Reviewing a helical minibinder against a DUF2271 protein

A leucine near the end of a surface helix, within reach of two binder helices, marks this site on the target, a bacterial DUF2271 domain-containing protein. All structures here are computed, and every statement about binding is a prediction from those models, not a measurement.

Target sequence: MQKKPWDSSLELLINFELSAPTQGFYRRPYVAVWIEDKEGSPVRTLELWYQQGRGVRWLRHLSAWLRGEQLRKLADGGDLTATASSPTRQPGKYSVAWDGKDDMKKLASQGEYFIAIEVAQEHGPYELLRKGFPLTNKPLKADLGGNSQIKSASIELRKKR

Starting minibinder, 93 residues: MSAKELLAQLFREIAKEQKKKLSPKEYKELLKEMRPWFKVFYLALKRKVRRNGEISEEEIDKRAEAMGELASELFNSDKEKLIEMFKKMLKAL

Co-folded model of the target and the binder:
């Protein structure tokens, strides 16, 4: 059976809210947002928030993302940390759109995927939210739930604006 | 022997060698870390299908070298030996 390509006129909107601190000093977390295929192989890194001046060693706190990136590097080469990274951010609501292309700019096929949101504070708490979803050409809205560092998260398949 | 069985055997040999060097607590932590990395290396072996359903000889050499370098750094093991092992695994698929 030939795999059915995803419709390039669509996008996956990912919404999440970083939890506010409950006490003490807040350190802006390192955050990764990425897509995996059904086997757990990385498909697309969408966000990688870390403070560049602190060096690459802080990416070890994003251990799930880093292991996937090592797998991607073994197969495809390169280094996403130089091109995907941006500064850390305060608590609040954020939206990220996926255009359906993998890290090699190839359009994904329809099928089962995972969205992953990993949040790690320097010398603080760690959370990984990882949920499966079907990537199809049909509308979808889904609640992904939350955890101690992600107050809420959701996805929506929609037409690109 | 399948590539998965060969990889499991390799990871057991690495663990056996590291057990000689590490305290019991350090060894226990190494074993915990090796589990998710086993999946990474296994998926790297399976991700051979990029062109026409086969992995080229050139890609086998590049991937084996990259896998050996990573495993050597992660587990403080002999890089040259690891590269040869990964090359054999990739060719067996």
């Amino acid at each position: 059976m030939q795999k059915k390509p995803w419709d390039s006129s669509l996008e996956l909107l990912i919404n999440f809210e970083l939890s506010a601190p409950t006490q003490g000093f807040y350190r802006r977390p390192y955050v990764a947002v990425w897509i995996e295929d059904k086997e757990g192989s990385p498909v697309r890194t969408l966000e990688l928030w870390y403070q560049q001046g602190r060096g690459v060693r802080w990416l070890r706190h994003l251990s799930a993302w880093l292991r996937g990136e090592q797998l991607r590097k073994l197969a495809d080469g390169g280094d996403l940390t130089a091109t995907a990274s941006s500064p850390t951010r305060q608590p609040g609501k954020y939206s990220v759109a996926w255009d359906g292309k993998d890290d090699m700019k190839k359009l994904a096929s329809q099928g089962e995927y995972f969205i992953a949101i990993e949040v790690a504070q320097e010398h603080g708490p760690y959370e990984l939210l990882r949920k499966g979803f079907p990537l199809t050409n049909k509308p979808l809205k889904a609640d992904l739930g939350g955890n101690s560092q992600i107050k809420s998260a959701s996805i929506e398949l929609r037409k690109k604006r | 022997m399948s590539a998965k069985e060969l990889l499991a055997q390799l990871f057991r040999e690495i663990a056996k060698e590291q057990k000689k060097k590490l305290s019991p607590k350090e060894y226990k932590e190494l074993l915990k870390e090796m589990r998710p990395w086993f999946k990474v290396f296994y998926l790297a072996l399976k991700r051979k299908v990029r062109r026409n359903g086969e992995i080229s000889e050139e890609e086998i050499d590049k991937r084996a070298e990259a896998m050996g370098e990573l495993a050597s750094e992660l587990f403080n093991s002999d890089k040259e030996k690891l590269i040869e092992m990964f090359k054999k695994m990739l060719k067996a698929l």

That leucine is target Leu74, on a helical stretch running from Arg67 to Asp76, with a loop carrying Glu39 alongside. The binder meets this surface with its second and third helices. Below, residues belong to the binder unless marked as the target's, and each candidate is compared with its parent, the best design so far.

After A66E+L70I, the predicted interface is far less stable. In the parent's third helix, Ala66 grazes target Leu74, and Leu70 rests on target Gln70 and Leu74. The candidate has no reliable pose. A charge beside the target leucine or a poorly fitting isoleucine could be responsible.

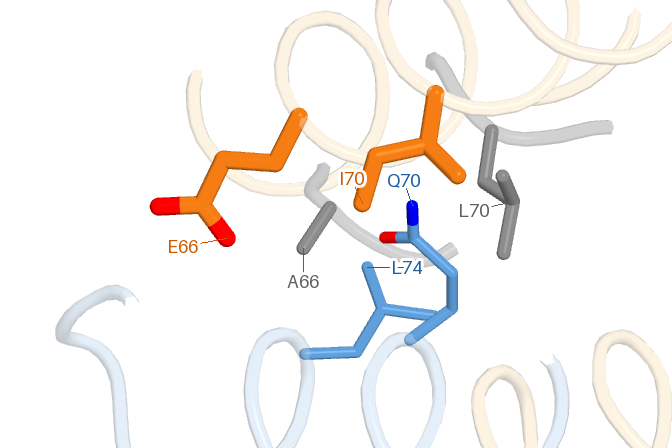
A66E+L70I near target Gln70 and Leu74, with old side chains gray, new ones orange and target residues blue. Each close-up shows one of several predicted models, with close polar atoms joined by dashes; the discussion ignores those that don't recur across predictions.

The modeled complex suggests that P36L+L70F tightens binding. Both positions keep their partners: target Arg67 for Leu36, and target Gln70 and Leu74 for Phe70. Elsewhere, Phe41 now reaches target Leu74, Ala44 meets target Leu71, and Arg47 hydrogen-bonds to target Ser41. Removing proline may regularize the second helix while the aromatic ring fills more space, though neither change is tested alone. This candidate becomes the parent.

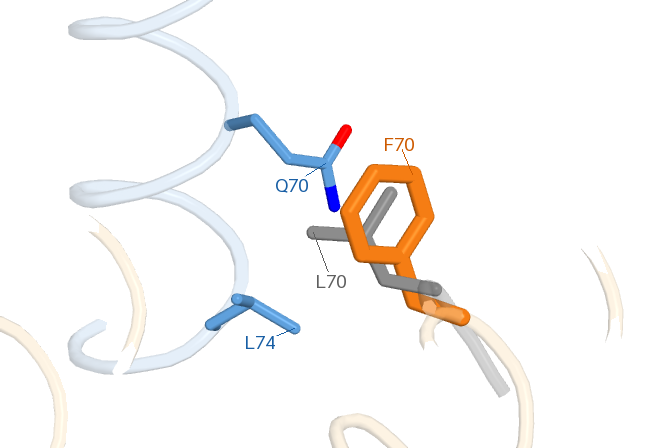
L70F beside target Gln70 and Leu74.

The F41M+R51P candidate is predicted to associate far less readily than the parent. It replaces a ring lying against target Leu74 and an arginine paired with target Asp102, and no trustworthy pose emerges. Proline cannot form that salt bridge and may also distort the second helix.

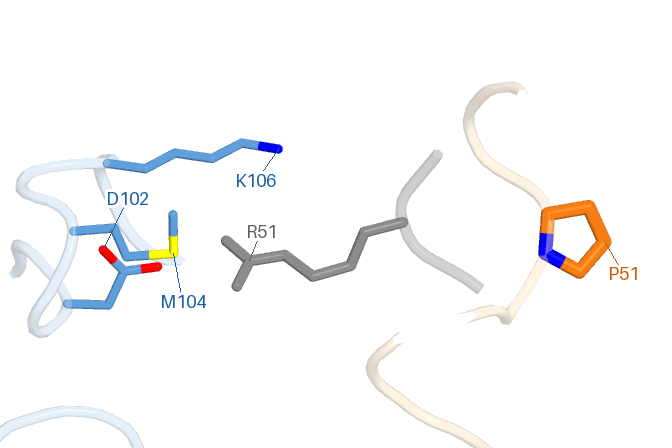
R51P laid onto the parent's pose, with target Asp102, Met104 and Lys106.

With L43R+R63F, the binder is expected to grip the target much worse. In the parent, Leu43 lies against target Glu39 and Leu71, and Arg63 against target Ala75. The candidate cannot be placed with confidence. Possibly it suffers from adding charge beside a leucine while removing a hydrogen-bond donor near the target helix's end.

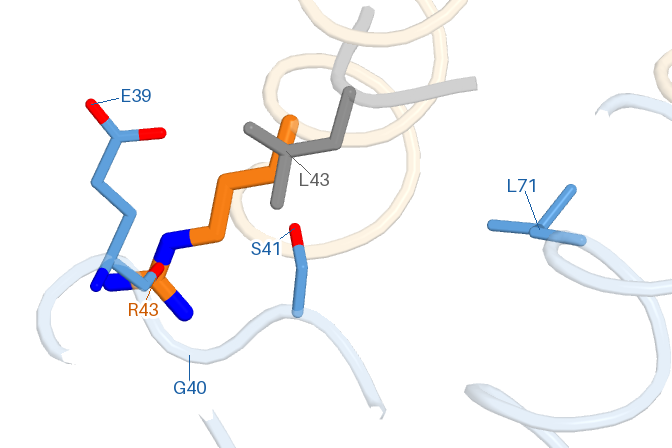
L43R with target Glu39, Gly40, Ser41 and Leu71.

The computed interface after W37D+R51W is much less stable. Trp37 had covered target Arg67 and Gln70, and Arg51 had paired with target Asp102. No dependable pose results. Aspartate might seem a natural partner for the target arginine, but it offers little of tryptophan's broad surface, and the second change also removes a positive charge.

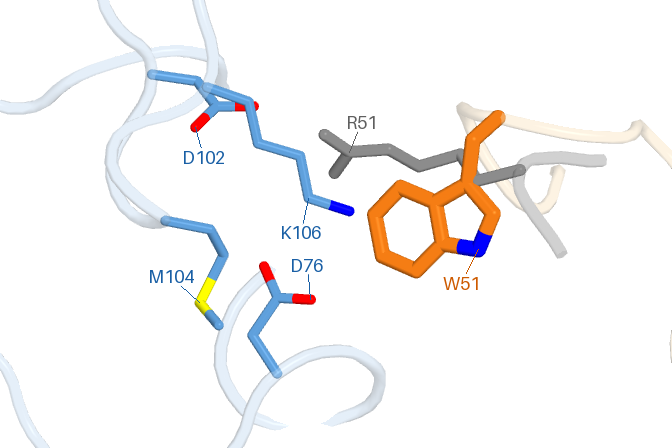
R51W with target Asp76, Asp102, Met104 and Lys106.

Modeling suggests that L43F+A44L greatly loosens binding. Both parent residues touch target Leu71, with Leu43 also meeting target Glu39 and Ala44 meeting target Leu74. The replacements remain hydrophobic, yet the pose becomes uncertain, so their extra bulk may hold the helices apart.

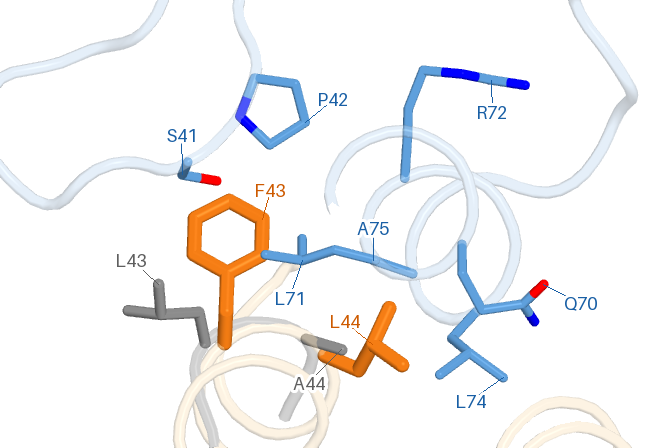
L43F+A44L laid onto the parent's pose, with target residues including Ser41, Leu71, Leu74 and Ala75.

The A44Y+R50Y candidate is expected to associate much less readily, and its placement is unresolved. Tyrosine may be too large for Ala44's space against target Leu71 and Leu74. Replacing Arg50 removes a like charge near target Lys3, but also gives up a salt bridge to target Glu39.

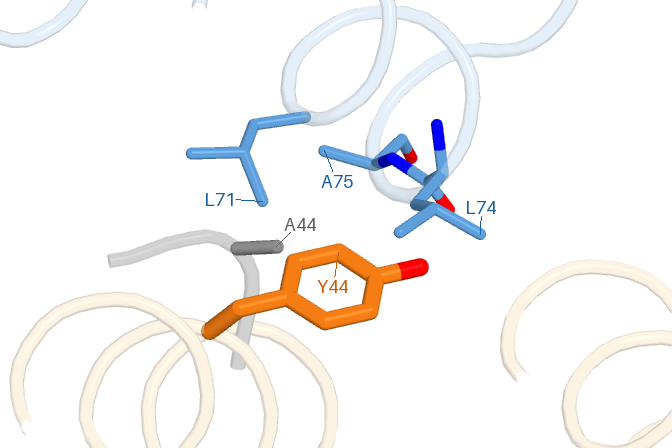
A44Y beside target Leu71, Leu74 and Ala75.

With V40Y+L43K, the predicted grip is far worse. Val40 had rested on target Arg67 and Leu71, and Leu43 on target Glu39 and Leu71. Now Tyr40 hydrogen-bonds to the backbone of target Gly40, and Lys43 pairs with target Glu39. The binder shifts, Lys46 loses its own bridge to that glutamate, and Arg47 loses hydrogen bonds to target Ser41 and Pro42. The new polar contacts apparently cannot repay these losses and the lost packing on target Leu71.

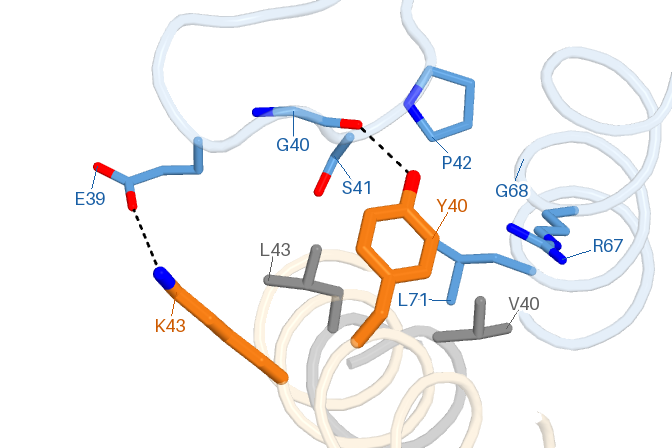
V40Y+L43K with target residues including Glu39, Gly40, Arg67 and Leu71.

After R50K+K62E, the modeled interface is more stable. Lys50 keeps the salt bridge to target Glu39, adds one to target Asp37, and no longer crowds the like charge of target Lys3. Glu62 makes no persistent target contact. Lys46 settles against target Glu39 and Lys48 engages target Ala75 and Asp76, although Ala44 leaves target Leu74. Better charge pairing is a plausible explanation, but an indirect effect of Glu62 cannot be excluded. Both changes carry forward.

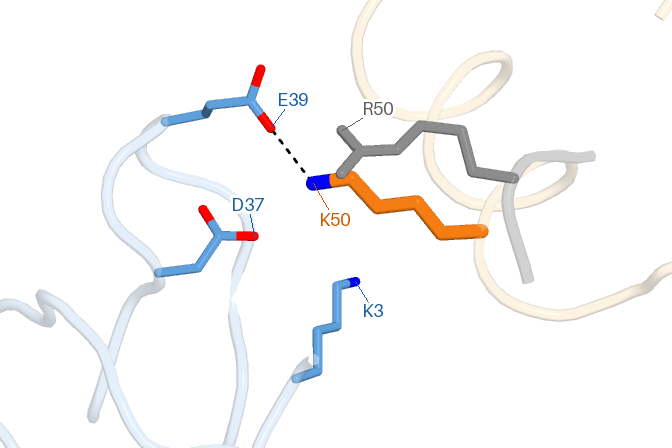
R50K with target Lys3, Asp37 and Glu39.

The modeled complex indicates that E26K+K48V tightens binding. Position 26 has no lasting target contact before or after. Val48 still lies against target Ala75 but gives up lysine's hydrogen bond to that residue's backbone and its salt bridge to target Asp76. Arg51 now bonds to that backbone, and Ala44 regains target Leu74. Meanwhile, Lys46 and Arg47 lose some packing, and Lys50 loses target Asp37. A compact valine may let the helix seat better while Arg51 does the polar work. This candidate becomes the parent.

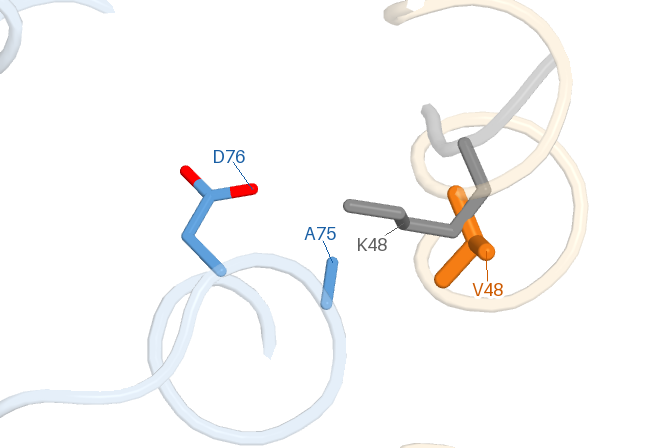
K48V beside target Ala75 and Asp76.

The Q9K+S23D candidate is predicted to associate about as readily as the parent. Neither position 9 in the first helix nor position 23 in a loop holds a steady target contact in either design, which fits the neutral result. The changes are not kept.

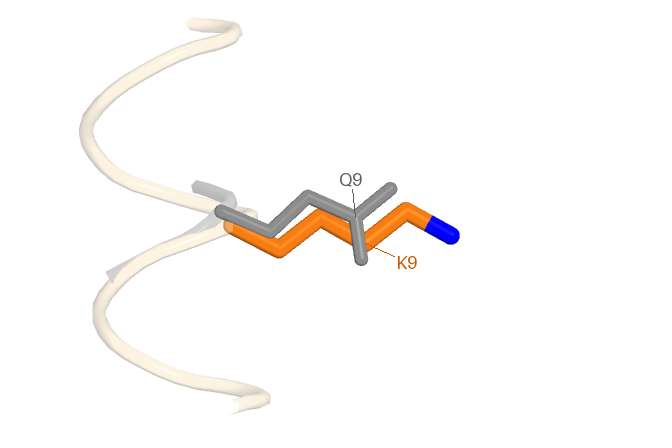
Q9K, with no target residue close enough to draw.

With V48F+R63K, the binder is predicted to grip worse. Phe48 only brushes target Ala75, where the smaller valine packed. Arg63 had rested on that alanine and hydrogen-bonded to the backbone of target Lys73 and Leu74, whereas Lys63 bonds to the backbone of target Leu74 and Ala75 without the packing. Both changes thin the cover on the alanine, which may explain the decline.

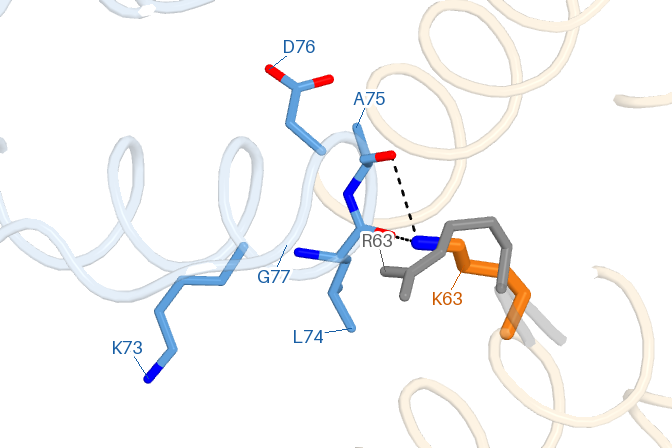
R63K with target Lys73 through Gly77.

The interface after F41P+K46Q is predicted to be far less stable. Pro41 scarcely reaches target Leu74, where phenylalanine packed, and Gln46 loses the salt bridge to target Glu39. Leu43 also leaves that glutamate. Trp37, Val40 and Arg47 gain packing, but apparently too little to offset these losses and the likely strain of a proline within the helix.

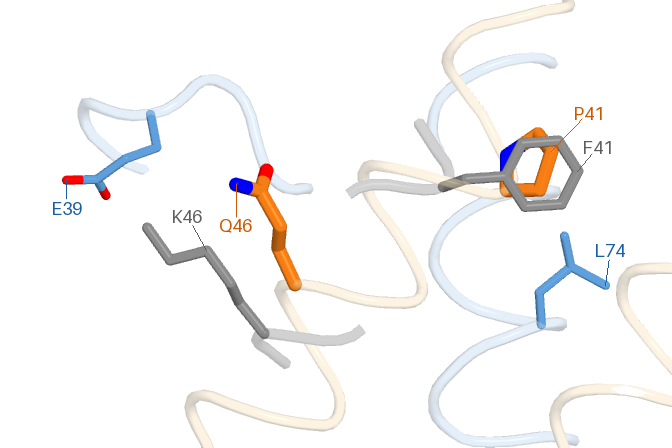
F41P+K46Q with target Glu39 and Leu74.

The model suggests that F41M+L43R loosens binding. Met41 loses phenylalanine's contact with target Leu74. Arg43 stays against target Leu71 and trades packing on target Glu39 for a hydrogen bond to its backbone, while Arg47 loses target Ser41. Both changes appeared earlier in candidates that fared far worse, hinting that R51P and R63F did much of that damage, although the parent has since changed.

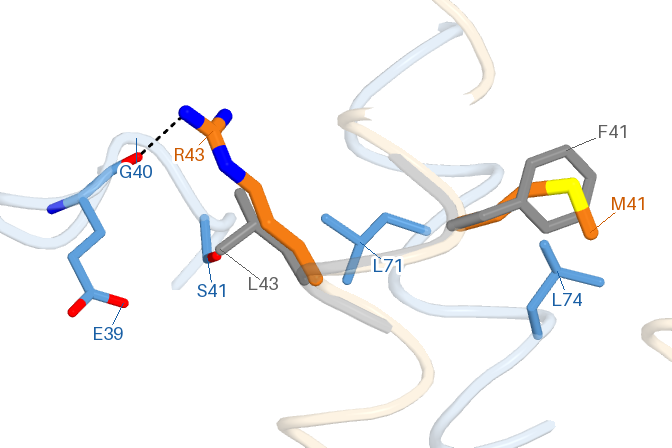
F41M+L43R with target Glu39, Gly40, Ser41, Leu71 and Leu74.

The W37Y+M67I candidate is expected to associate far less readily. In the parent, Trp37 spans target Arg67 and Gln70, and Met67 touches target Leu74. Although both changes look conservative, no convincing pose remains. The fit may depend on tryptophan's larger ring system, methionine's flexible reach, or both.

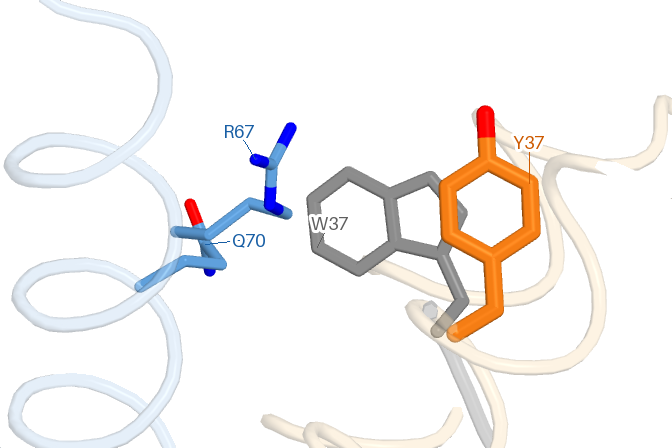
W37Y laid onto the parent's pose, with target Arg67 and Gln70.

With R51L+R63M, the computed grip is much worse. The two arginines had hydrogen-bonded to the backbone of target Lys73, Leu74 and Ala75, and Arg51 had paired with target Asp76. Their replacements only skim this region, and Ala44 and Phe70 both lose target Leu74. Carbonyls exposed at a helix's C-terminal end suit positively charged donors, a role these hydrophobic side chains cannot fill, which probably explains the loss.

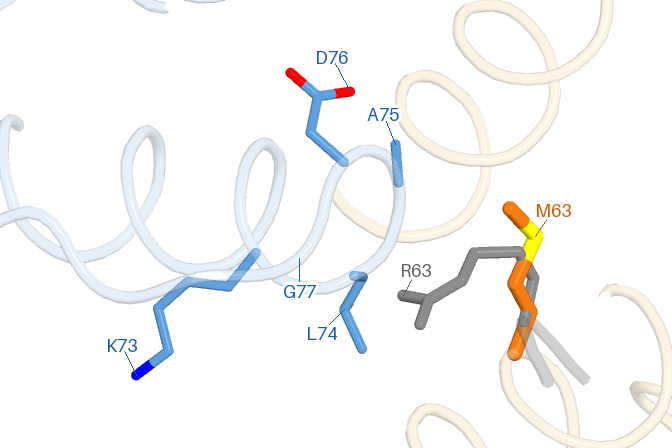
R63M with target Lys73 through Gly77.

The best design overall is the E26K+K48V candidate, which inherits P36L+L70F and R50K+K62E. It is predicted to bind far better than the start, and its interface is modeled with confidence.

Final sequence: MSAKELLAQLFREIAKEQKKKLSPKKYKELLKEMRLWFKVFYLALKRVVKRNGEISEEEIDERAEAMGEFASELFNSDKEKLIEMFKKMLKAL

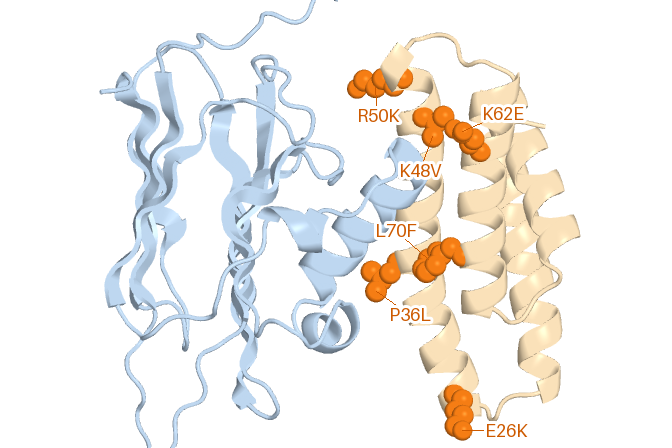
The final complex, with the target pale blue, the binder pale orange and side chains that differ from the start as orange spheres.

The predictions favor a closely fitted hydrophobic face along the target helix. Leu36 and Trp37 cover target Arg67, while Val40, Leu43 and a small Ala44 meet target Leu71. Phe41, Met67 and Phe70 gather around target Leu74, and a compact Val48 sits on target Ala75. At the rim they favor positive side chains: Lys46 for target Glu39, Arg47 between the target loop and target Asp76, and Arg51 and Arg63 for the backbone at the target helix's end.

Because the changes came in pairs, preferences at single positions remain inferences. The predictions argue against prolines in the second helix, larger side chains at 40, 44 and 48, smaller ones at 37 and 41, added charge at 43 or 66, and hydrophobic replacements for Arg51 and Arg63.